# Side-chain chemistry at the interface of a minibinder and a RelE/ParE toxin

A protein surface that mixes hydrocarbon with charge sets a binder two competing tasks: it must shield nonpolar side chains from water without stranding the polar groups beside them. The target here, a type II toxin-antitoxin system RelE/ParE family toxin from the Parcubacteria group, presents such a surface. Leucines and a phenylalanine lie among lysine, arginine and glutamate side chains, across a helical face and an adjoining strand.

Target sequence: MFEISFDSRALKDLQTIPRQSALLLSKVLAIMEGNPFAPELRVKKLEDPLVGYRVRKGDYRILFEVVGKKVFVYAIRHRKDAYR

The starting design is a 93-residue minibinder that meets this surface with two helices.

Starting sequence: EESERTRRMRERRELAQKMASAMWKMYRKLVDIRVERAKERRRRAGGGEEDEEEREELEKEEDEIYGDFWDILIEALKEFLEEEERREREEEE

Folding the sequences together gives this model.
Amino acid sequence: MFEISFDSRALKDLQTIPRQSALLLSKVLAIMEGNPFAPELRVKKLEDPLVGYRVRKGDYRILFEVVGKKVFVYAIRHRKDAYR
Amino acid sequence: EESERTRRMRERRELAQKMASAMWKMYRKLVDIRVERAKERRRRAGGGEEDEEEREELEKEEDEIYGDFWDILIEALKEFLEEEERREREEEE
């Protein structure tokens, strides 16, 4: 099992997410605890200068890194965010 | 090198991350327990796994469980983060 942890930026992002999207994202995070690269997640590696990976679900993207058995979520962004 | 103020802010950020991770783990455990109990209750009541209506009812119950604990998680996180921001303002005075 992988341990999910959150950067403070991602914690602020969580507070702004509509409940319906939050439910979808919480289920995605639960799958990541088993395998952050599970095929159903369709994970993509981010291109420079961004670091790590992303998973999309609904209108949101989860940005994360993996170190050992730890998944570090550093941002949760709406798909309309132009720079992301 | 690093100022005392910058060091204190980093330490608080690290504490917030640890607290949020702990809250997330608790949320996940509580949800898992309640969802599993709901599944077991429906199996004992003789609900057919092939029954589309029964499957839809279980899914609705699971979503309600996730939502109820999510609301608690977010409220706790809001209170914690607001308190951290208040403490930061007091130290800048």

All structures and binding effects described here are computed by a predictive model, and none is measured in the laboratory. Each mutant is made from and compared with the parent, meaning the best design so far. Mutations always refer to the binder.

## The target's helical face and Leu11

The first mutant carries W70Y. In the starting design, Trp70 on the binder's second helix lies against target Leu14, Ala22 and Ser26. Predicted affinity decreases, and the mutation is discarded. The model cannot place this mutant on the target with confidence, so no new contacts can be described. Tyrosine may fit poorly because it brings a hydroxyl group into a largely nonpolar patch, but this is conjecture.

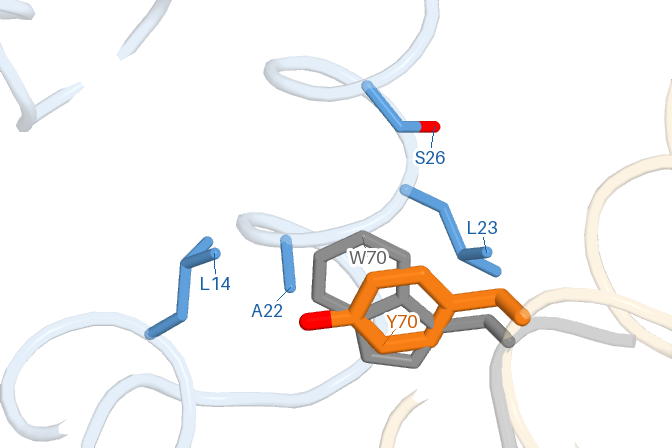
The W70Y site with target Leu14, Ala22, Leu23 and Ser26, showing the old side chain in gray, the new one in orange and target residues in blue. Each close-up shows one of several predicted models, with close polar atoms joined by dashes; only those that persist from model to model count as bonds in the text.

On the first helix, A20G removes the methyl group with which Ala20 touches target Leu11. The mutant is a better predicted binder and becomes the parent. Gly20 only grazes target Phe6 and Leu11, and binder Lys78 loses its contact with target Gln15. These contacts do not explain the gain, particularly as glycine usually destabilizes a helix. Possibly the missing methyl lets the helix settle more comfortably against the target.

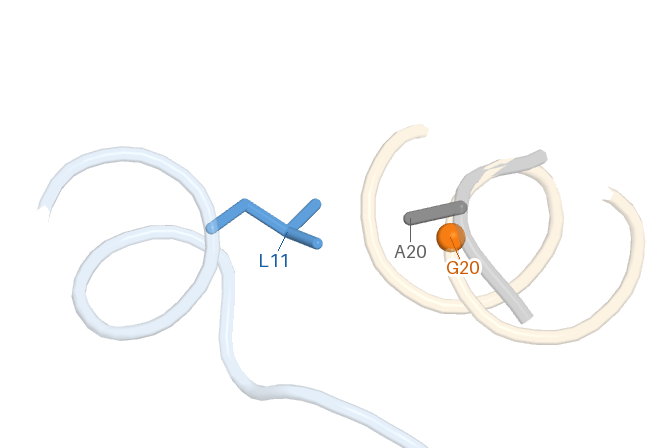
The A20G mutation beside target Leu11.

G67L adds a side chain to the second helix, where Gly67 makes a backbone hydrogen bond to target Arg19. The predicted effect is positive, and Leu67 is carried forward. The hydrogen bond gives way to side-chain contact with target Arg19 and Leu23. Leucine probably suits this position because it covers both a target leucine and the hydrocarbon stem of the arginine, while also favoring a helix more than glycine does.

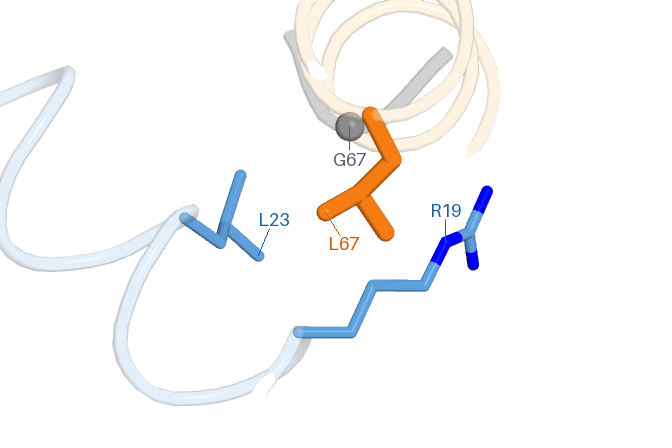
The G67L mutation with target Arg19 and Leu23.

## The nonpolar patches along both helices

The next mutant combines W24F and L81F. Trp24, on the first helix, rests against target Ile4, Phe6 and Leu29 and hydrogen-bonds to target Glu33. Leu81, on the second, touches target Leu11 and Lys12. The calculation favors the pair, and both mutations enter the parent.

Each phenylalanine keeps its predecessor's packing partners, although Phe24 cannot make the hydrogen bond. Nearby, binder Ser21 trades hydrogen bonds with target Glu3 and the Ile4 backbone for one with the Phe6 backbone. Binder Gln17 shifts from target Phe72 to Ser8, and binder Asp32 approaches the like-charged target Glu33. The phenyl rings may fit their nonpolar surroundings better, but neither mutation can be credited separately.

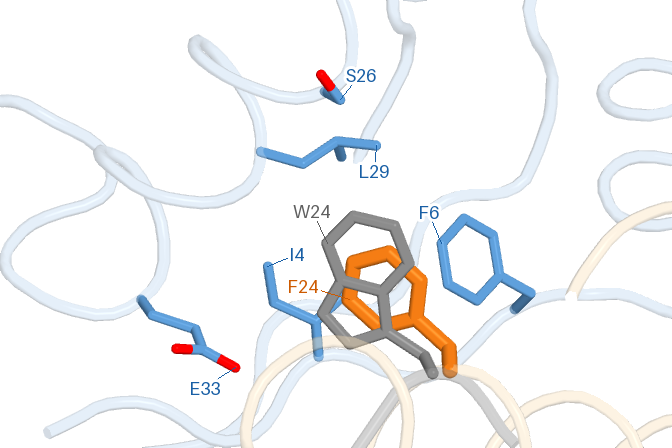
The W24F mutation with target Ile4, Phe6, Ser26, Leu29 and Glu33.

Y66I and L73F both alter the second helix. Tyr66 lies against target Ser26 and Lys27, whereas Leu73 makes no consistent contact with the target. Predicted affinity increases, so this mutant becomes the parent. Ile66 touches target Leu23 and Lys27, Phe73 reaches target Leu14, and binder Tyr27 regains a hydrogen bond to target Ser26. Fuller coverage of the target's leucines is a plausible reason, though the contribution of each mutation is unresolved.

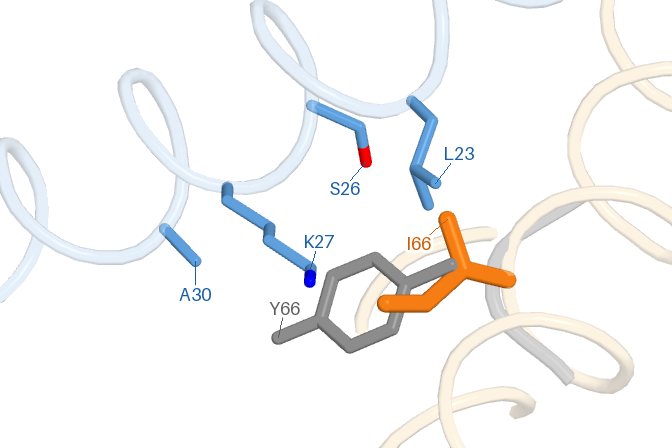
The Y66I mutation with target Leu23, Ser26, Lys27 and Ala30.

## The strand edge and the region around Gln15

K25R exchanges one positive side chain for another on the first helix, where Lys25 forms a salt bridge with Glu3 of the target strand. Predicted affinity is essentially unchanged, and the parent stands. Arg25 preserves the bridge and adds some packing against Glu3, which suggests that the two cations serve equally well.

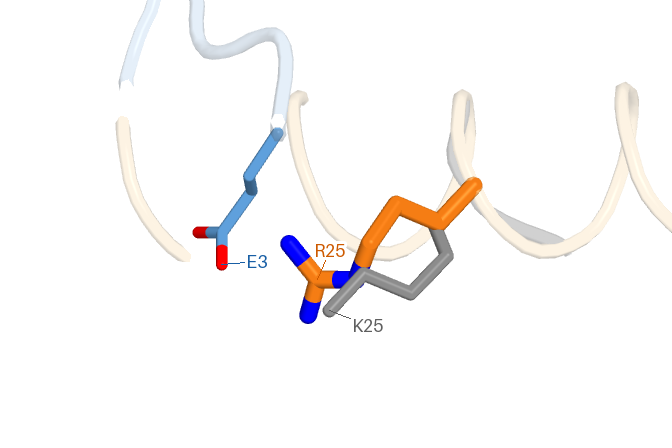
The K25R mutation opposite target Glu3.

S21N and D32R also lie on the first helix. Ser21 touches target Ser5 and hydrogen-bonds to the Phe6 backbone, while Asp32 has no persistent partner. The calculation has no clear preference, and neither mutation is kept. Asn21 retains the serine's interactions and also packs against Phe6, while Arg32 forms a salt bridge with target Glu33. Binder Gln17 gains a hydrogen bond to the target Ser8 backbone, and binder Glu85 pairs with target Lys12. Such polar contacts may repay little more than the cost of displacing water.

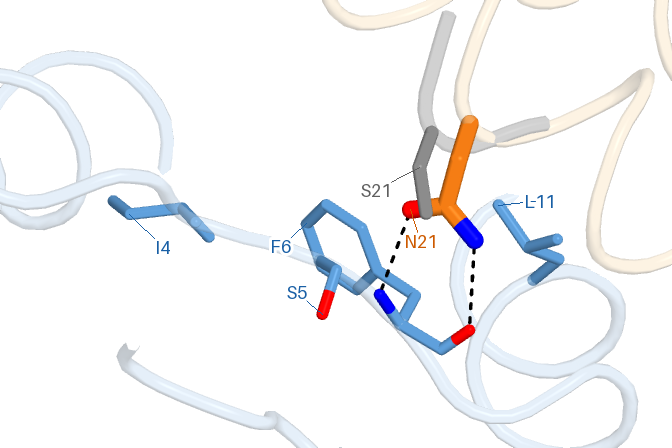
The S21N mutation with target Ile4, Ser5, Phe6 and Leu11.

On the second helix, L77F replaces a leucine that sits against target Leu11 and Gln15. The mutant is a far poorer predicted binder and is dropped. Phe77 still touches Leu11, but both it and binder Lys78 lose contact with Gln15, which binder Phe81 now meets. The rigid ring is probably too bulky or wrongly shaped for this space and disturbs the neighboring packing.

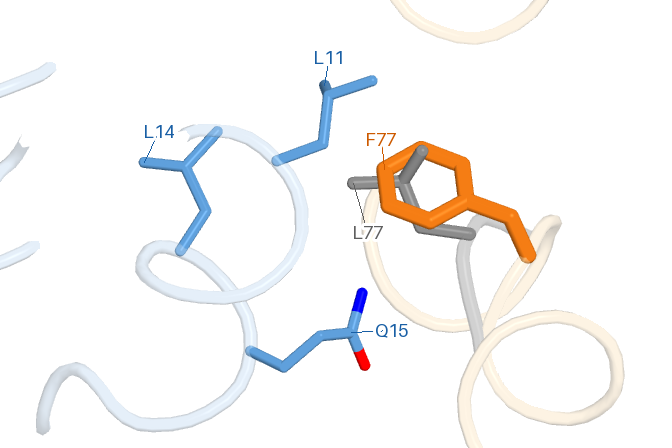
The L77F mutation with target Leu11, Leu14 and Gln15.

Another mutant joins S21N with K25R, altering the serine beside target Ser5 and Phe6 and the lysine paired with target Glu3. The predicted effect is neutral, so the parent is retained. The backbone hydrogen bond and the salt bridge both survive, and the added contacts of Asn21, Gln17 and Glu85 recur. The replacements appear to do much the same work as the originals.

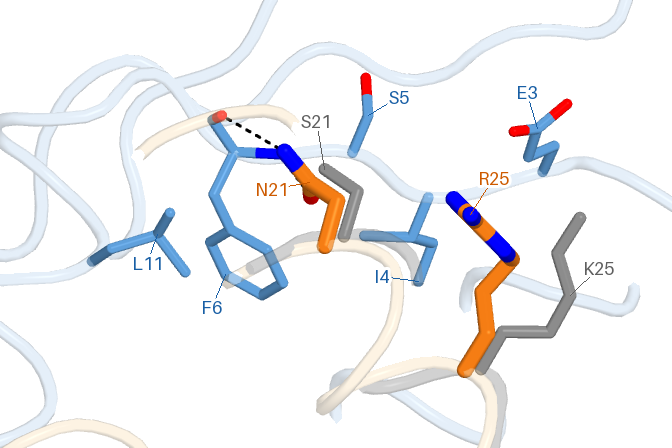
The S21N and K25R mutations with target Glu3, Ile4, Ser5, Phe6 and Leu11.

K78N and E88D shorten two side chains on the second helix. Lys78 leans against target Gln15, and Glu88 makes no lasting contact. Predicted affinity holds level, and the pair is set aside. Asn78 hydrogen-bonds to Gln15, while Asp88 remains unengaged. Binder Phe81 gains contact with Gln15 as binder Ile74 loses it, so the interactions around this glutamine seem to be exchanged for others of similar value.

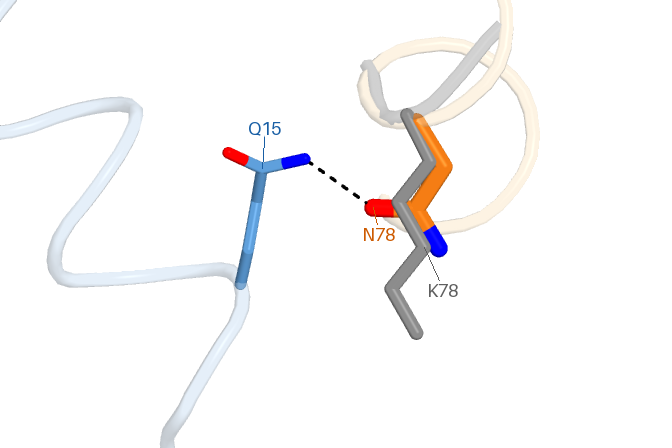
The K78N mutation beside target Gln15.

S21N is next paired with K29R, changing the serine at the target strand and a first-helix lysine with no regular target partner. This mutant is neither favored nor disfavored, and the parent remains. Asn21 keeps the hydrogen bond to the Phe6 backbone, with the same gains at binder Gln17 and Glu85. Arg29 finds no partner either, which probably explains why it makes no evident difference.

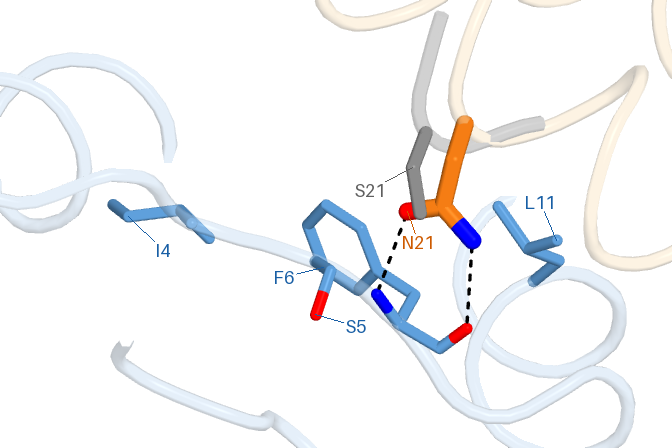
The S21N site of this mutant with target Ile4, Ser5, Phe6 and Leu11.

The combination of S21N and W70L changes the same serine together with the tryptophan that spans target Leu14, Ala22 and Ser26. Predicted binding stays about the same, and the mutant is not adopted. Leu70 touches only Ala22, and binder Ile74 loses target Gln15, while the contacts that accompany Asn21 return. Tryptophan is therefore not indispensable in this background. Position 70 may need nonpolar character more than size, or Phe73 may now cover Leu14 adequately. Because W70Y was made in an earlier parent, the two replacements are not directly comparable.

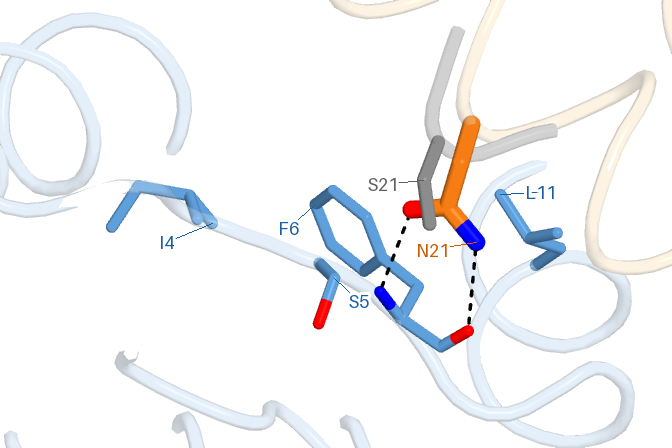
The S21N site of the S21N/W70L mutant with target Ile4, Ser5, Phe6 and Leu11.

S21N alone isolates the change to the serine that contacts target Ser5 and the Phe6 backbone. Predicted affinity shows no real shift, and Ser21 stays. Asn21 again preserves the hydrogen bond and packs against Phe6, and binder Gln17 bonds to the target Ser8 backbone. However, binder Arg13 approaches the like-charged target Arg9, and binder Trp70 loses target Ser26. Either small polar residue seems adequate here, making it unlikely that Asn21 masks a large effect in the double mutants.

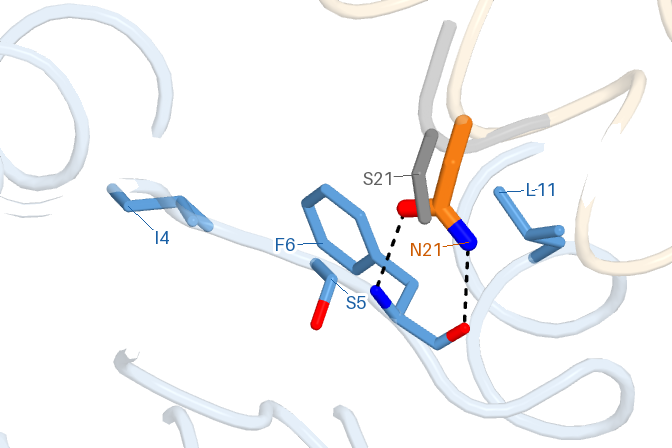
The single S21N mutation with target Ile4, Ser5, Phe6 and Leu11.

## The periphery and the polar rim

M26E places a negative charge on the first helix, at a methionine that does not consistently touch the target. The predicted effect is negligible, and the mutation is not kept. Glu26 also stays clear of the target, but binder Lys25 loses its salt bridge with target Glu3. The new carboxylate may compete for the lysine, and the outcome suggests that this bridge contributes little.

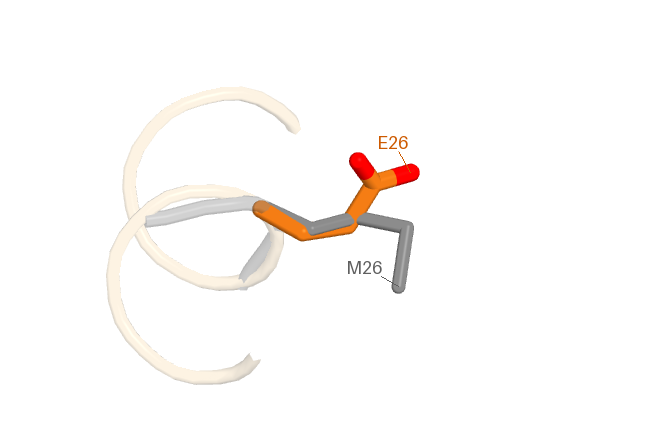
The M26E mutation, with no target residue near enough to be drawn.

E52P replaces a glutamate early in the second helix that has no target partner. The mutant is a comparable predicted binder, leaving the parent in place. Pro52 likewise makes no contact. Proline tends to disrupt helices, but any distortion here is presumably too remote to disturb the interface.

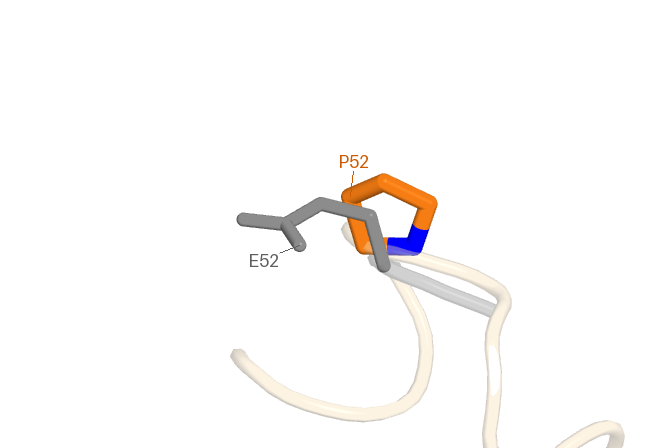
The E52P mutation, with no target residue within drawing range.

L67F and D71P change two neighbors of target Arg19. Leu67 lies against this arginine and target Leu23, and Asp71 forms a salt bridge with it. The calculation rates the mutant level with the parent, which is retained. Phe67 keeps both of the leucine's partners, whereas Pro71 makes no stable contact. Either the bridge is worth little or the larger ring offsets its loss, and the paired mutations cannot distinguish these explanations.

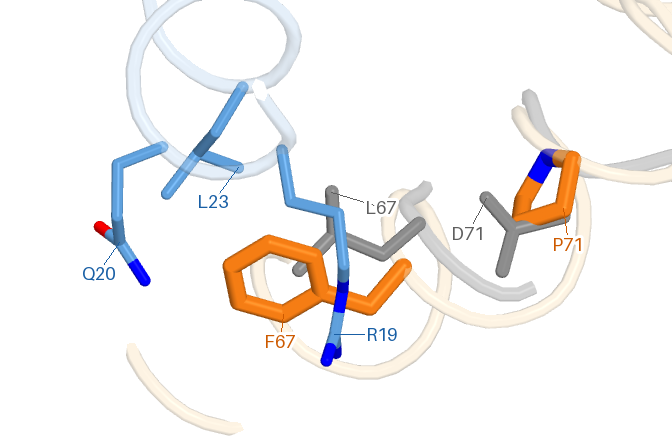
The L67F and D71P mutations with target Arg19, Gln20 and Leu23.

K25R and Y27H alter the first helix, where Lys25 pairs with target Glu3 and Tyr27 hydrogen-bonds to target Ser26. Predicted affinity decreases, and the mutant is rejected. Arg25 maintains the salt bridge, but His27 no longer engages the target. Since K25R alone is neutral, Y27H is the likely cause, probably because histidine is too short to reach Ser26.

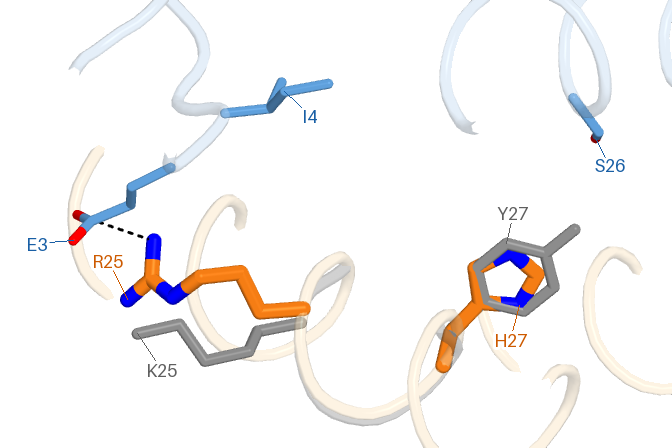
The K25R and Y27H mutations with target Glu3, Ile4 and Ser26.

## The interface as a whole

The best design is the parent established by Y66I and L73F, which also carries A20G, W24F, G67L and L81F. It is a far better predicted binder than the starting design, and its interface is modelled with confidence.

Final sequence: EESERTRRMRERRELAQKMGSAMFKMYRKLVDIRVERAKERRRRAGGGEEDEEEREELEKEEDEIILDFWDIFIEALKEFFEEEERREREEEE

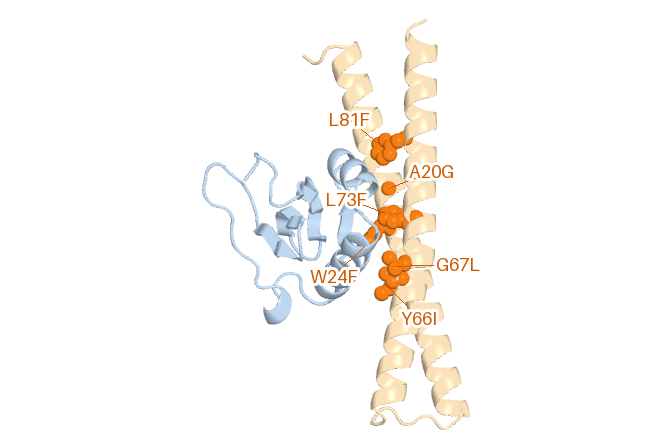
The whole final complex, with the target in pale blue, the binder in pale orange and side chains that differ from the start as orange spheres.

The predictions favor broad, well-fitted nonpolar coverage of this target. On the binder's first helix, Phe24 covers target Ile4, Phe6 and Leu29, and glycine is preferred to alanine at position 20. On the second, Ile66 and Leu67 meet target Leu23, and Trp70, Phe73 and Ile74 surround target Leu14. Leu77 and Phe81 cover target Leu11. Positions 24, 66, 73 and 81 are supported only by paired mutations. Phenylalanine at 67 and leucine at 70 are tolerated, also as parts of pairs.

Among the binder's polar residues, the predictions favor keeping Tyr27 to reach target Ser26, and they accept serine or asparagine at 21 to bond with the target's Phe6 backbone. Binder Lys25, Arg28, Asp63 and Asp71 complement target Glu3, Glu33, Lys27 and Arg19, respectively, although additional salt bridges bring no clear predicted gain. The substitutions to avoid, according to the calculation, are tyrosine at 70 (tested only in the starting design), probably histidine at 27, and above all phenylalanine in place of the leucine at 77.